User: What surface does this minibinder cover on 5-formyltetrahydrofolate cyclo-ligase from Eubacteriales?

Target: METKRDIRKQMLCARDRLTDREWETYSDRITEQVVSHPLFVQAKEIWCYVSMGKEVCTEQILVSAWRAGKRTAVPKVTGKREMKFYYIESLNDLETGAFGILEPKEEKKGADCCLEKSDLLMLVPGVSFDPAGRRIGYGGGFYDTYLQKMEGCHTFGLAFEVQMADQIPAEAHDIRMEYVMTEKRCWKC

Starting binder: GAKYKNYTLEESLEIIRDFLGEELFKELVKEHKAYVGEDEDDDDFMEYAANYIANQIEAAKENKDKEKAKATLKTIKKFIKFLKEYQ

Structure prediction before any mutation:
């Protein structure tokens, strides 16, 4: 039986071996699925990670959100297992952060929780997902902790098909993704 | 892009040590040790971060990319600051 650690190591290796062309092409396909999804179309706010390395690229998702008049917020790490989201209006609102991840510049306004969580769509990164919406992150606990206070928020887990596991070991209180999307398909979890 | 290599933690730290020099490396290791060792997930996170940084260093060296080297150094310094502040 594979542990979370075994799955994390395997999936990081598989993802990070994608060629630049595969990464770009697959990210474009995922972007098309995200921006055409009814939950994206209806959402007033998109809370989205800023991709690094071989993560599913989120730049064009952010651009599409702005073109559609949506507010966007991106995370900034603020402590051990702690992050907060801040509104941005363009990629120029970002600067290099602690882990090489682009983060919102200091002057950016913290995002107040949308009063209607049904108007909020969060795009969630991960090292691996399964078809039931279970997620393995990088190990820092940032999303695992943050999502516990986001009841009612819609969530998309974004990953490449090579990162999909058959079944991820789960704790009873783990927060599952509502949808998981790869370049090949969308699971409603 | 250059092929991603899956360095062990020891390999990653040696690449980082060669890049930073001894003084800044000792600071990184001190703060890294203060952060890890309490949770297997924290250990995995730090190993991934080290491997990512090591790959950035090797890519900068392979291409003789001075701008990437400067950006990588800035990232490492921000990482050390994070470890000091958020333990």

Advisor: It covers an aromatic and glycine-rich patch formed by target F99, Y138, G139, G140 and F142, a helix bearing R5, R8 and L12, and a basic loop with K80 and R81. The 87-residue binder meets these mainly through its third and fourth helices. Every structure and outcome here is a computed prediction, unconfirmed by experiment.

User: With the start as the current lead, how does E40L+F82V fare? Binder E40 forms a salt bridge with target R5, and binder F82 rests against target V77, G79, A98 and F99.

Advisor: It ranks lower, and the binder cannot be placed reliably. Losing a charge pair or shrinking an aromatic side chain could each be responsible.

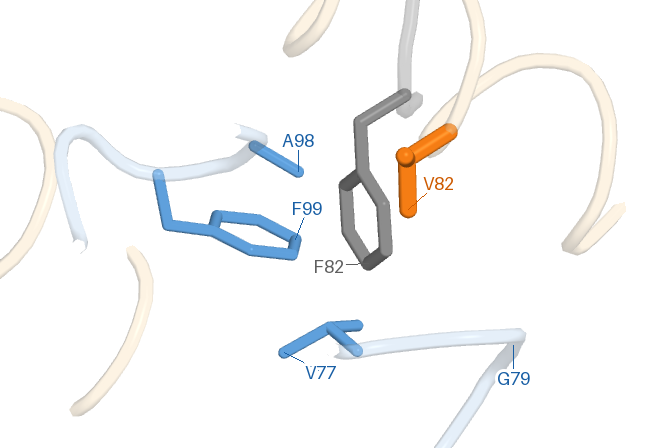
F82V is shown near target V77, G79, A98 and F99, with the old side chain gray, the new one orange and target residues blue. In every panel, a dashed line is a polar contact in that particular model; the discussion ignores those that don't recur across predictions.

User: What about Y48E+Y86F? Binder Y48 touches target L12 and Y138 and hydrogen-bonds to R15, while binder Y86 lies on target T78 and G79.

Advisor: The ranking is essentially unchanged, so the start remains the current lead. The glutamate retains only L12, and the phenylalanine keeps T78 and G79. Neither tyrosine hydroxyl seems essential.

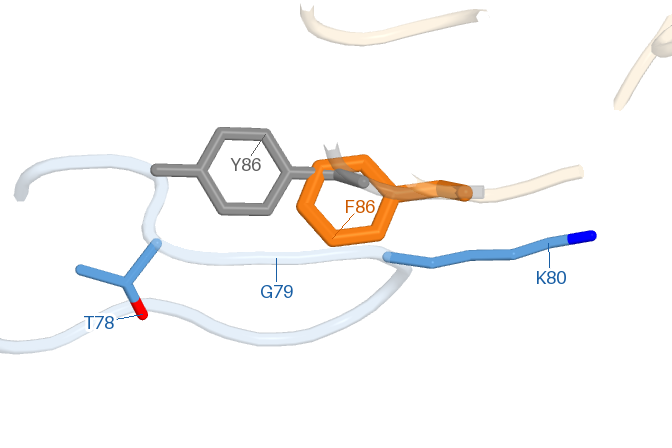
Y86F appears beside target T78, G79 and K80.

User: And Y35H+D41K? Binder Y35 leans on target K80, and binder D41 pairs with target R8 and touches G139.

Advisor: The calculation disfavors this variant and gives no dependable pose. Lysine may repel R8, though the histidine could also contribute.

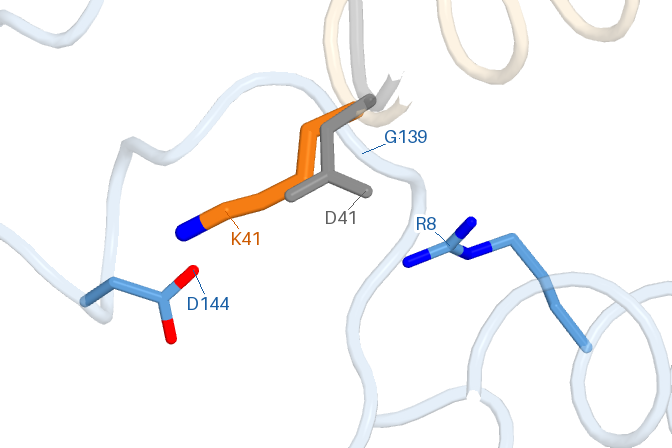
D41K is drawn with target R8, G139 and D144.

User: In N6L+Y48M, binder N6 is a loop residue without a steady partner, and the tyrosine meets target L12, R15 and Y138. What happens?

Advisor: The variant ranks higher and becomes the current lead. Leucine settles against target L12 and C13, while methionine keeps L12 and Y138 but loses the R15 hydrogen bond. Elsewhere, binder Y35 gains a backbone hydrogen bond to target K80, and binder D43 a salt bridge to target R5. Added nonpolar contact plausibly helps, but neither mutation can be credited alone.

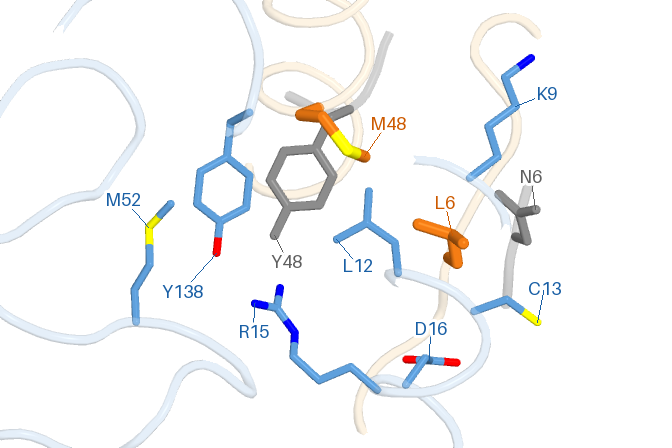
N6L+Y48M is shown among target K9, L12, C13, R15, D16, M52 and Y138.

User: How does D43R+M46Q do? In binder helix 3, the aspartate pairs with target R5 and the methionine grazes F99.

Advisor: It ranks far lower. Glutamine still grazes F99, but the new arginine sits close to R5, suggesting repulsion. Binder E40 loses its contacts with that target arginine, although binder E47 picks up a salt bridge to it.

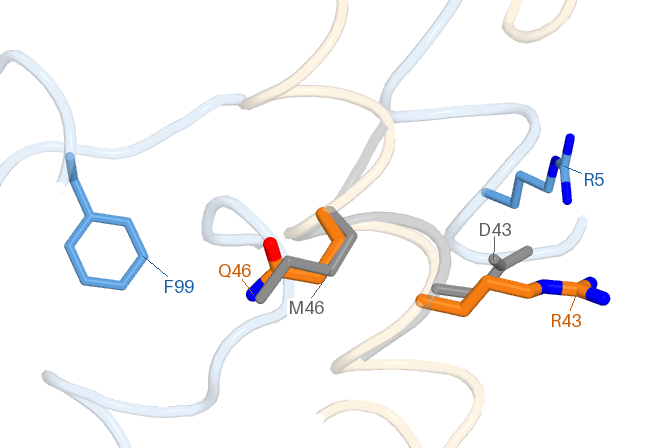
D43R+M46Q appears with target R5 and F99.

User: What about F45S? This helix 3 ring lies against target F99, Y138, G139, G140 and F142.

Advisor: It is strongly disfavored by the calculation, with no trustworthy placement of the binder. Serine is probably too small and polar to fill that aromatic patch.

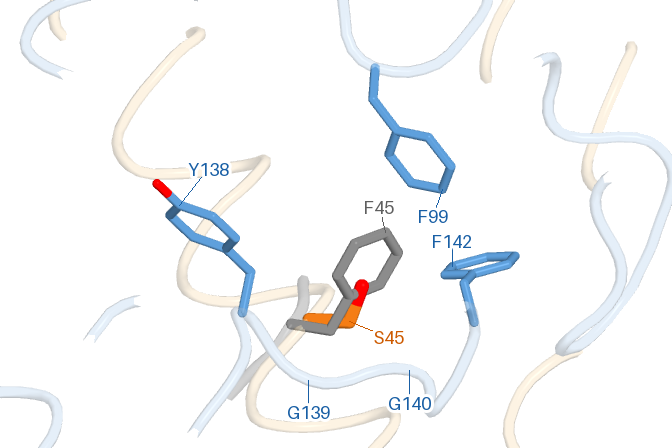
F45S is drawn among target F99, Y138, G139, G140 and F142.

User: And Y35E, in helix 2, where the tyrosine meets target K80 through packing and a backbone hydrogen bond?

Advisor: This ranks lower. Binder E35 and E38 both form salt bridges with the lysine, while binder D43 loses its bridge to target R5. Exposed charge pairs may be a poor substitute for a ring lying along the lysine.

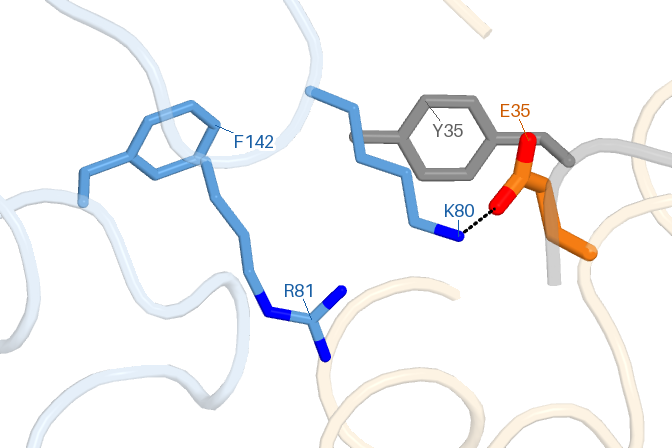
Y35E is shown with target K80, R81 and F142.

User: Binder A49 only brushes target F99. What does A49P do?

Advisor: The variant ranks far lower, and its pose is uncertain. Proline lacks the backbone amide hydrogen that a helix uses for bonding, so it likely distorts helix 3.

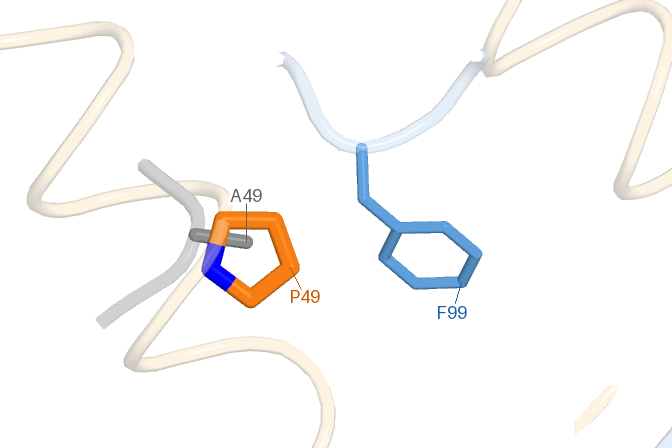
A49P appears next to target F99.

User: How about Y86N? In the binder's tail, the tyrosine covers target T78 and G79 and hydrogen-bonds to the T78 backbone.

Advisor: The calculation strongly favors it, making it the current lead. Asparagine contacts target G79 and K80 and bonds to the K80 backbone. Binder Y4 also reaches target K54, while binder Y35 loses its hydrogen bond and binder M48 leaves target L12. Since the earlier variant with phenylalanine here made little difference, a short polar side chain may suit this loop better than a ring.

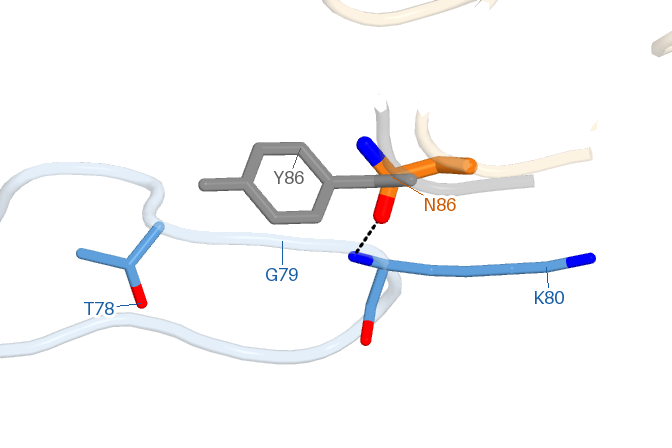
Y86N is drawn beside target T78, G79 and K80.

User: What of E27K+K77E, in binder helices 2 and 4? Neither original residue has a steady target contact.

Advisor: It ranks far lower. The replacements have none either, so direct contacts do not explain the result. The effect may be indirect, as binder E40 loses its packing and backbone hydrogen bond with target R5, among other shifts.

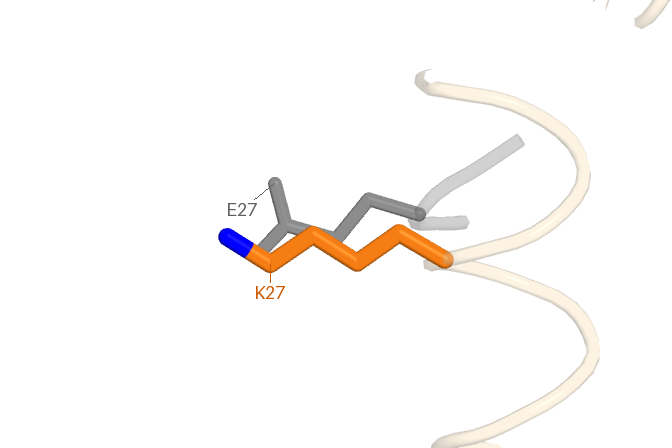
E27K is shown with no target residue near enough to draw.

User: And D43Q? In the current lead, the aspartate only skims target R5.

Advisor: This variant ranks higher and takes over as the current lead. Glutamine hydrogen-bonds to R5, binder Y35 regains its bond to target K80, and binder M46 settles onto target F99. A neutral amide may engage the arginine without crowding more negative charge into an acidic stretch of the binder.

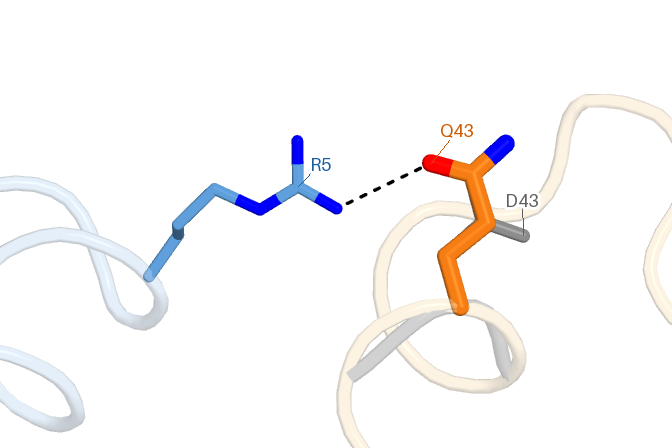
D43Q appears alongside target R5.

User: Binder Q56, in helix 3, lightly touches target T96 and G100. How does Q56L compare?

Advisor: It ranks about level and is not carried forward. Leucine makes the same faint contacts, probably too peripheral to matter.

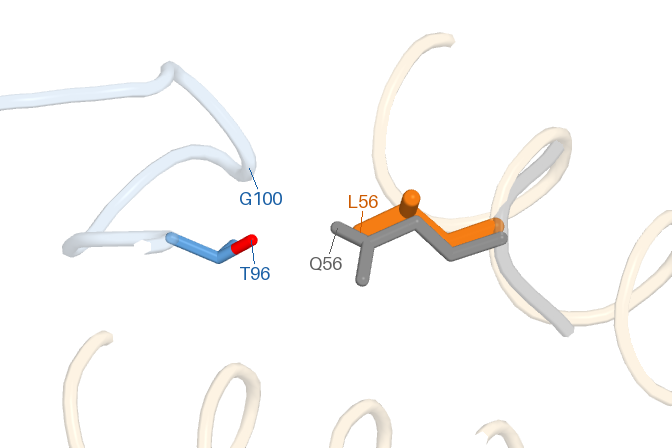
Q56L is drawn near target T96 and G100.

User: What about Y52N, where the helix 3 tyrosine rests on target M52 and I101?

Advisor: The calculation has no real preference, so tyrosine stays. Asparagine contacts target M52 and G100 and hydrogen-bonds to the F99 backbone, perhaps offsetting the lost ring.

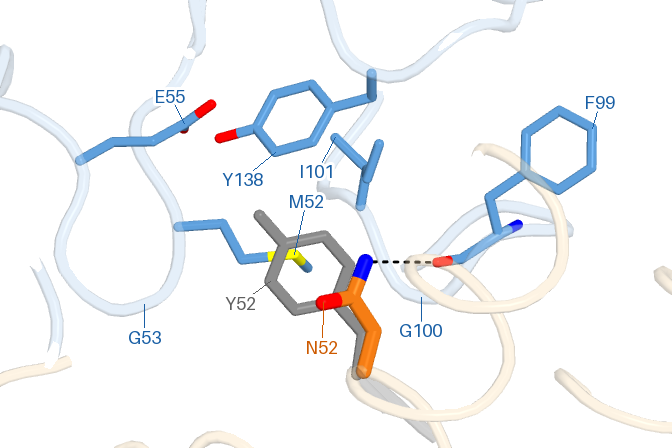
Y52N is shown among target M52, G53, E55, F99, G100, I101 and Y138.

User: And F79D? That helix 4 ring sits against target A98 and F99.

Advisor: The rank hardly moves, and phenylalanine is retained. Aspartate keeps both contacts and bonds to the F99 backbone, while binder L83 moves against the same residue. These gains may balance losses elsewhere, including the hydrogen bond from binder N86.

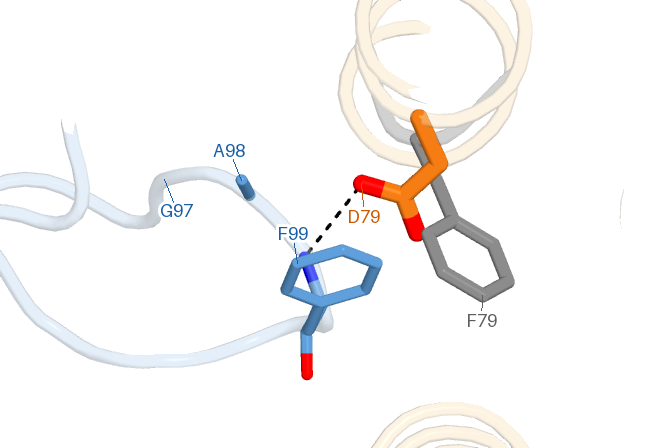
F79D appears with target G97, A98 and F99.

User: Binder E40 holds target R5 through packing, a salt bridge and a backbone hydrogen bond. What does E40P do?

Advisor: It is disfavored by the calculation. Proline makes no lasting target contact, and binder Q43 also loses its bond to the arginine. Reduced contact with R5 is the likely cost.

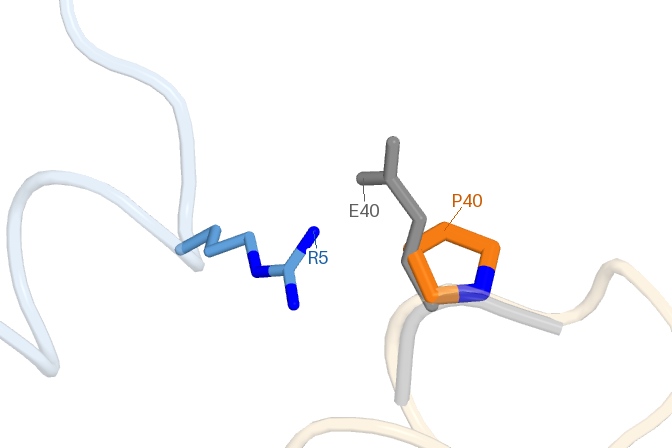
E40P is drawn next to target R5.

User: How does F82K fare, given that this helix 4 ring now covers target V77, G79 and F99?

Advisor: It ranks lower. Lysine touches only target A98, and binder F45 slips off target Y138. Together with the earlier valine variant, this suggests that the site prefers a broad nonpolar side chain.

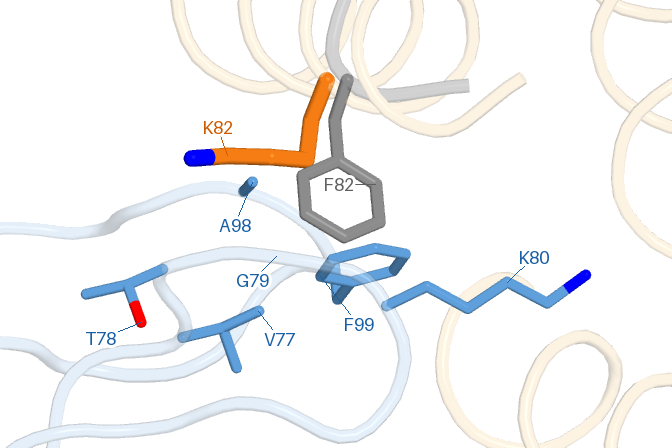
F82K is shown among target V77, T78, G79, K80, A98 and F99.

User: What about D39Y? This binder loop aspartate forms a salt bridge with target R81.

Advisor: The calculation disfavors it. Tyrosine scarcely reaches R81, and binder E40 and Q43 lose hydrogen bonds to target R5. The charge pair may help position the start of helix 3.

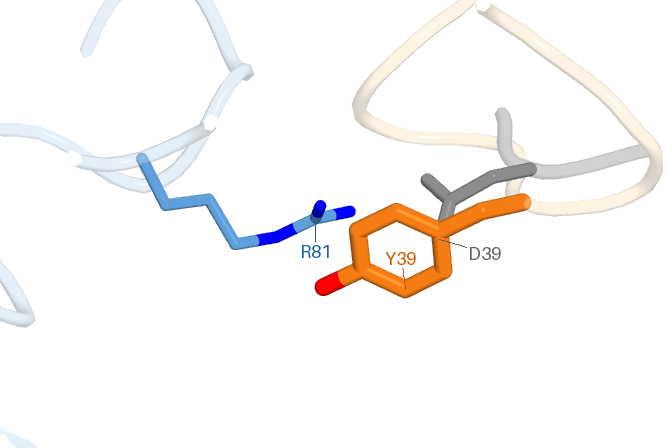
D39Y appears beside target R81.

User: And L6F, where the binder's leucine nestles against target L12, C13 and D16?

Advisor: It ranks lower than the current lead. Residue 6 keeps its contact with D16 and adds a backbone hydrogen bond to it, but leaves L12 and C13. The ring may be too bulky for that nonpolar spot.

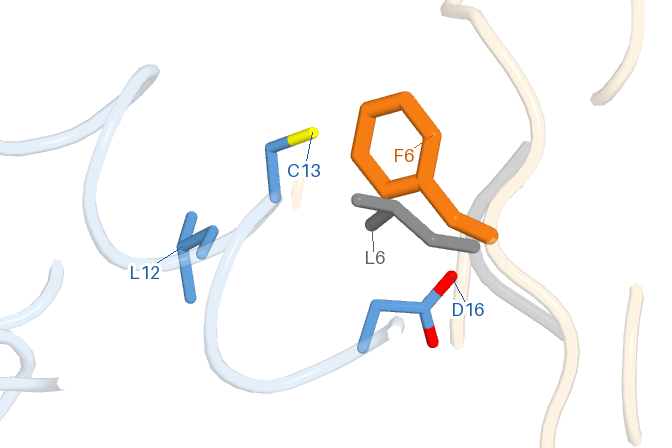
L6F is drawn with target L12, C13 and D16.

User: Which variant ranks highest overall?

Advisor: The one carrying N6L+D43Q+Y48M+Y86N, which ranks far higher than the start and has a confidently predicted interface.

Its sequence: GAKYKLYTLEESLEIIRDFLGEELFKELVKEHKAYVGEDEDDQDFMEMAANYIANQIEAAKENKDKEKAKATLKTIKKFIKFLKENQ

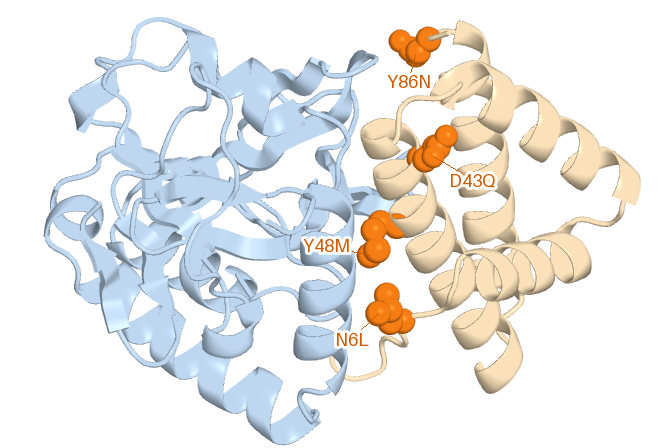
The whole final complex is shown with the target pale blue, the binder pale orange and side chains that differ from the start as orange spheres.

User: What does this target want from a binder?

Advisor: The predictions favor a nonpolar center bordered by acidic and polar groups. Binder F45 fills the patch around target F99 and Y138, and binder F82 supplies another ring near target V77. Leucine is preferred to phenylalanine at binder position 6, and tyrosine to glutamate at 35.

Binder D39, E40, D41, D42 and D44 pair with the target's K4, R5, R8, K80 and R81, although the case for positions 42 and 44 rests on modelled contacts alone. Neutral amides are favored at two sites: glutamine at 43 for target R5, and asparagine at 86 for the target K80 backbone. Binder positions 48, 52, 56 and 79 appear more tolerant.

The predictions argue against shrinking the ring at binder position 45, replacing the one at 82 with lysine, or putting proline at 40 or 49. Positive charge at 41 or 43 and charge reversals at 27 and 77 also look unfavorable, though that evidence comes only from paired mutations.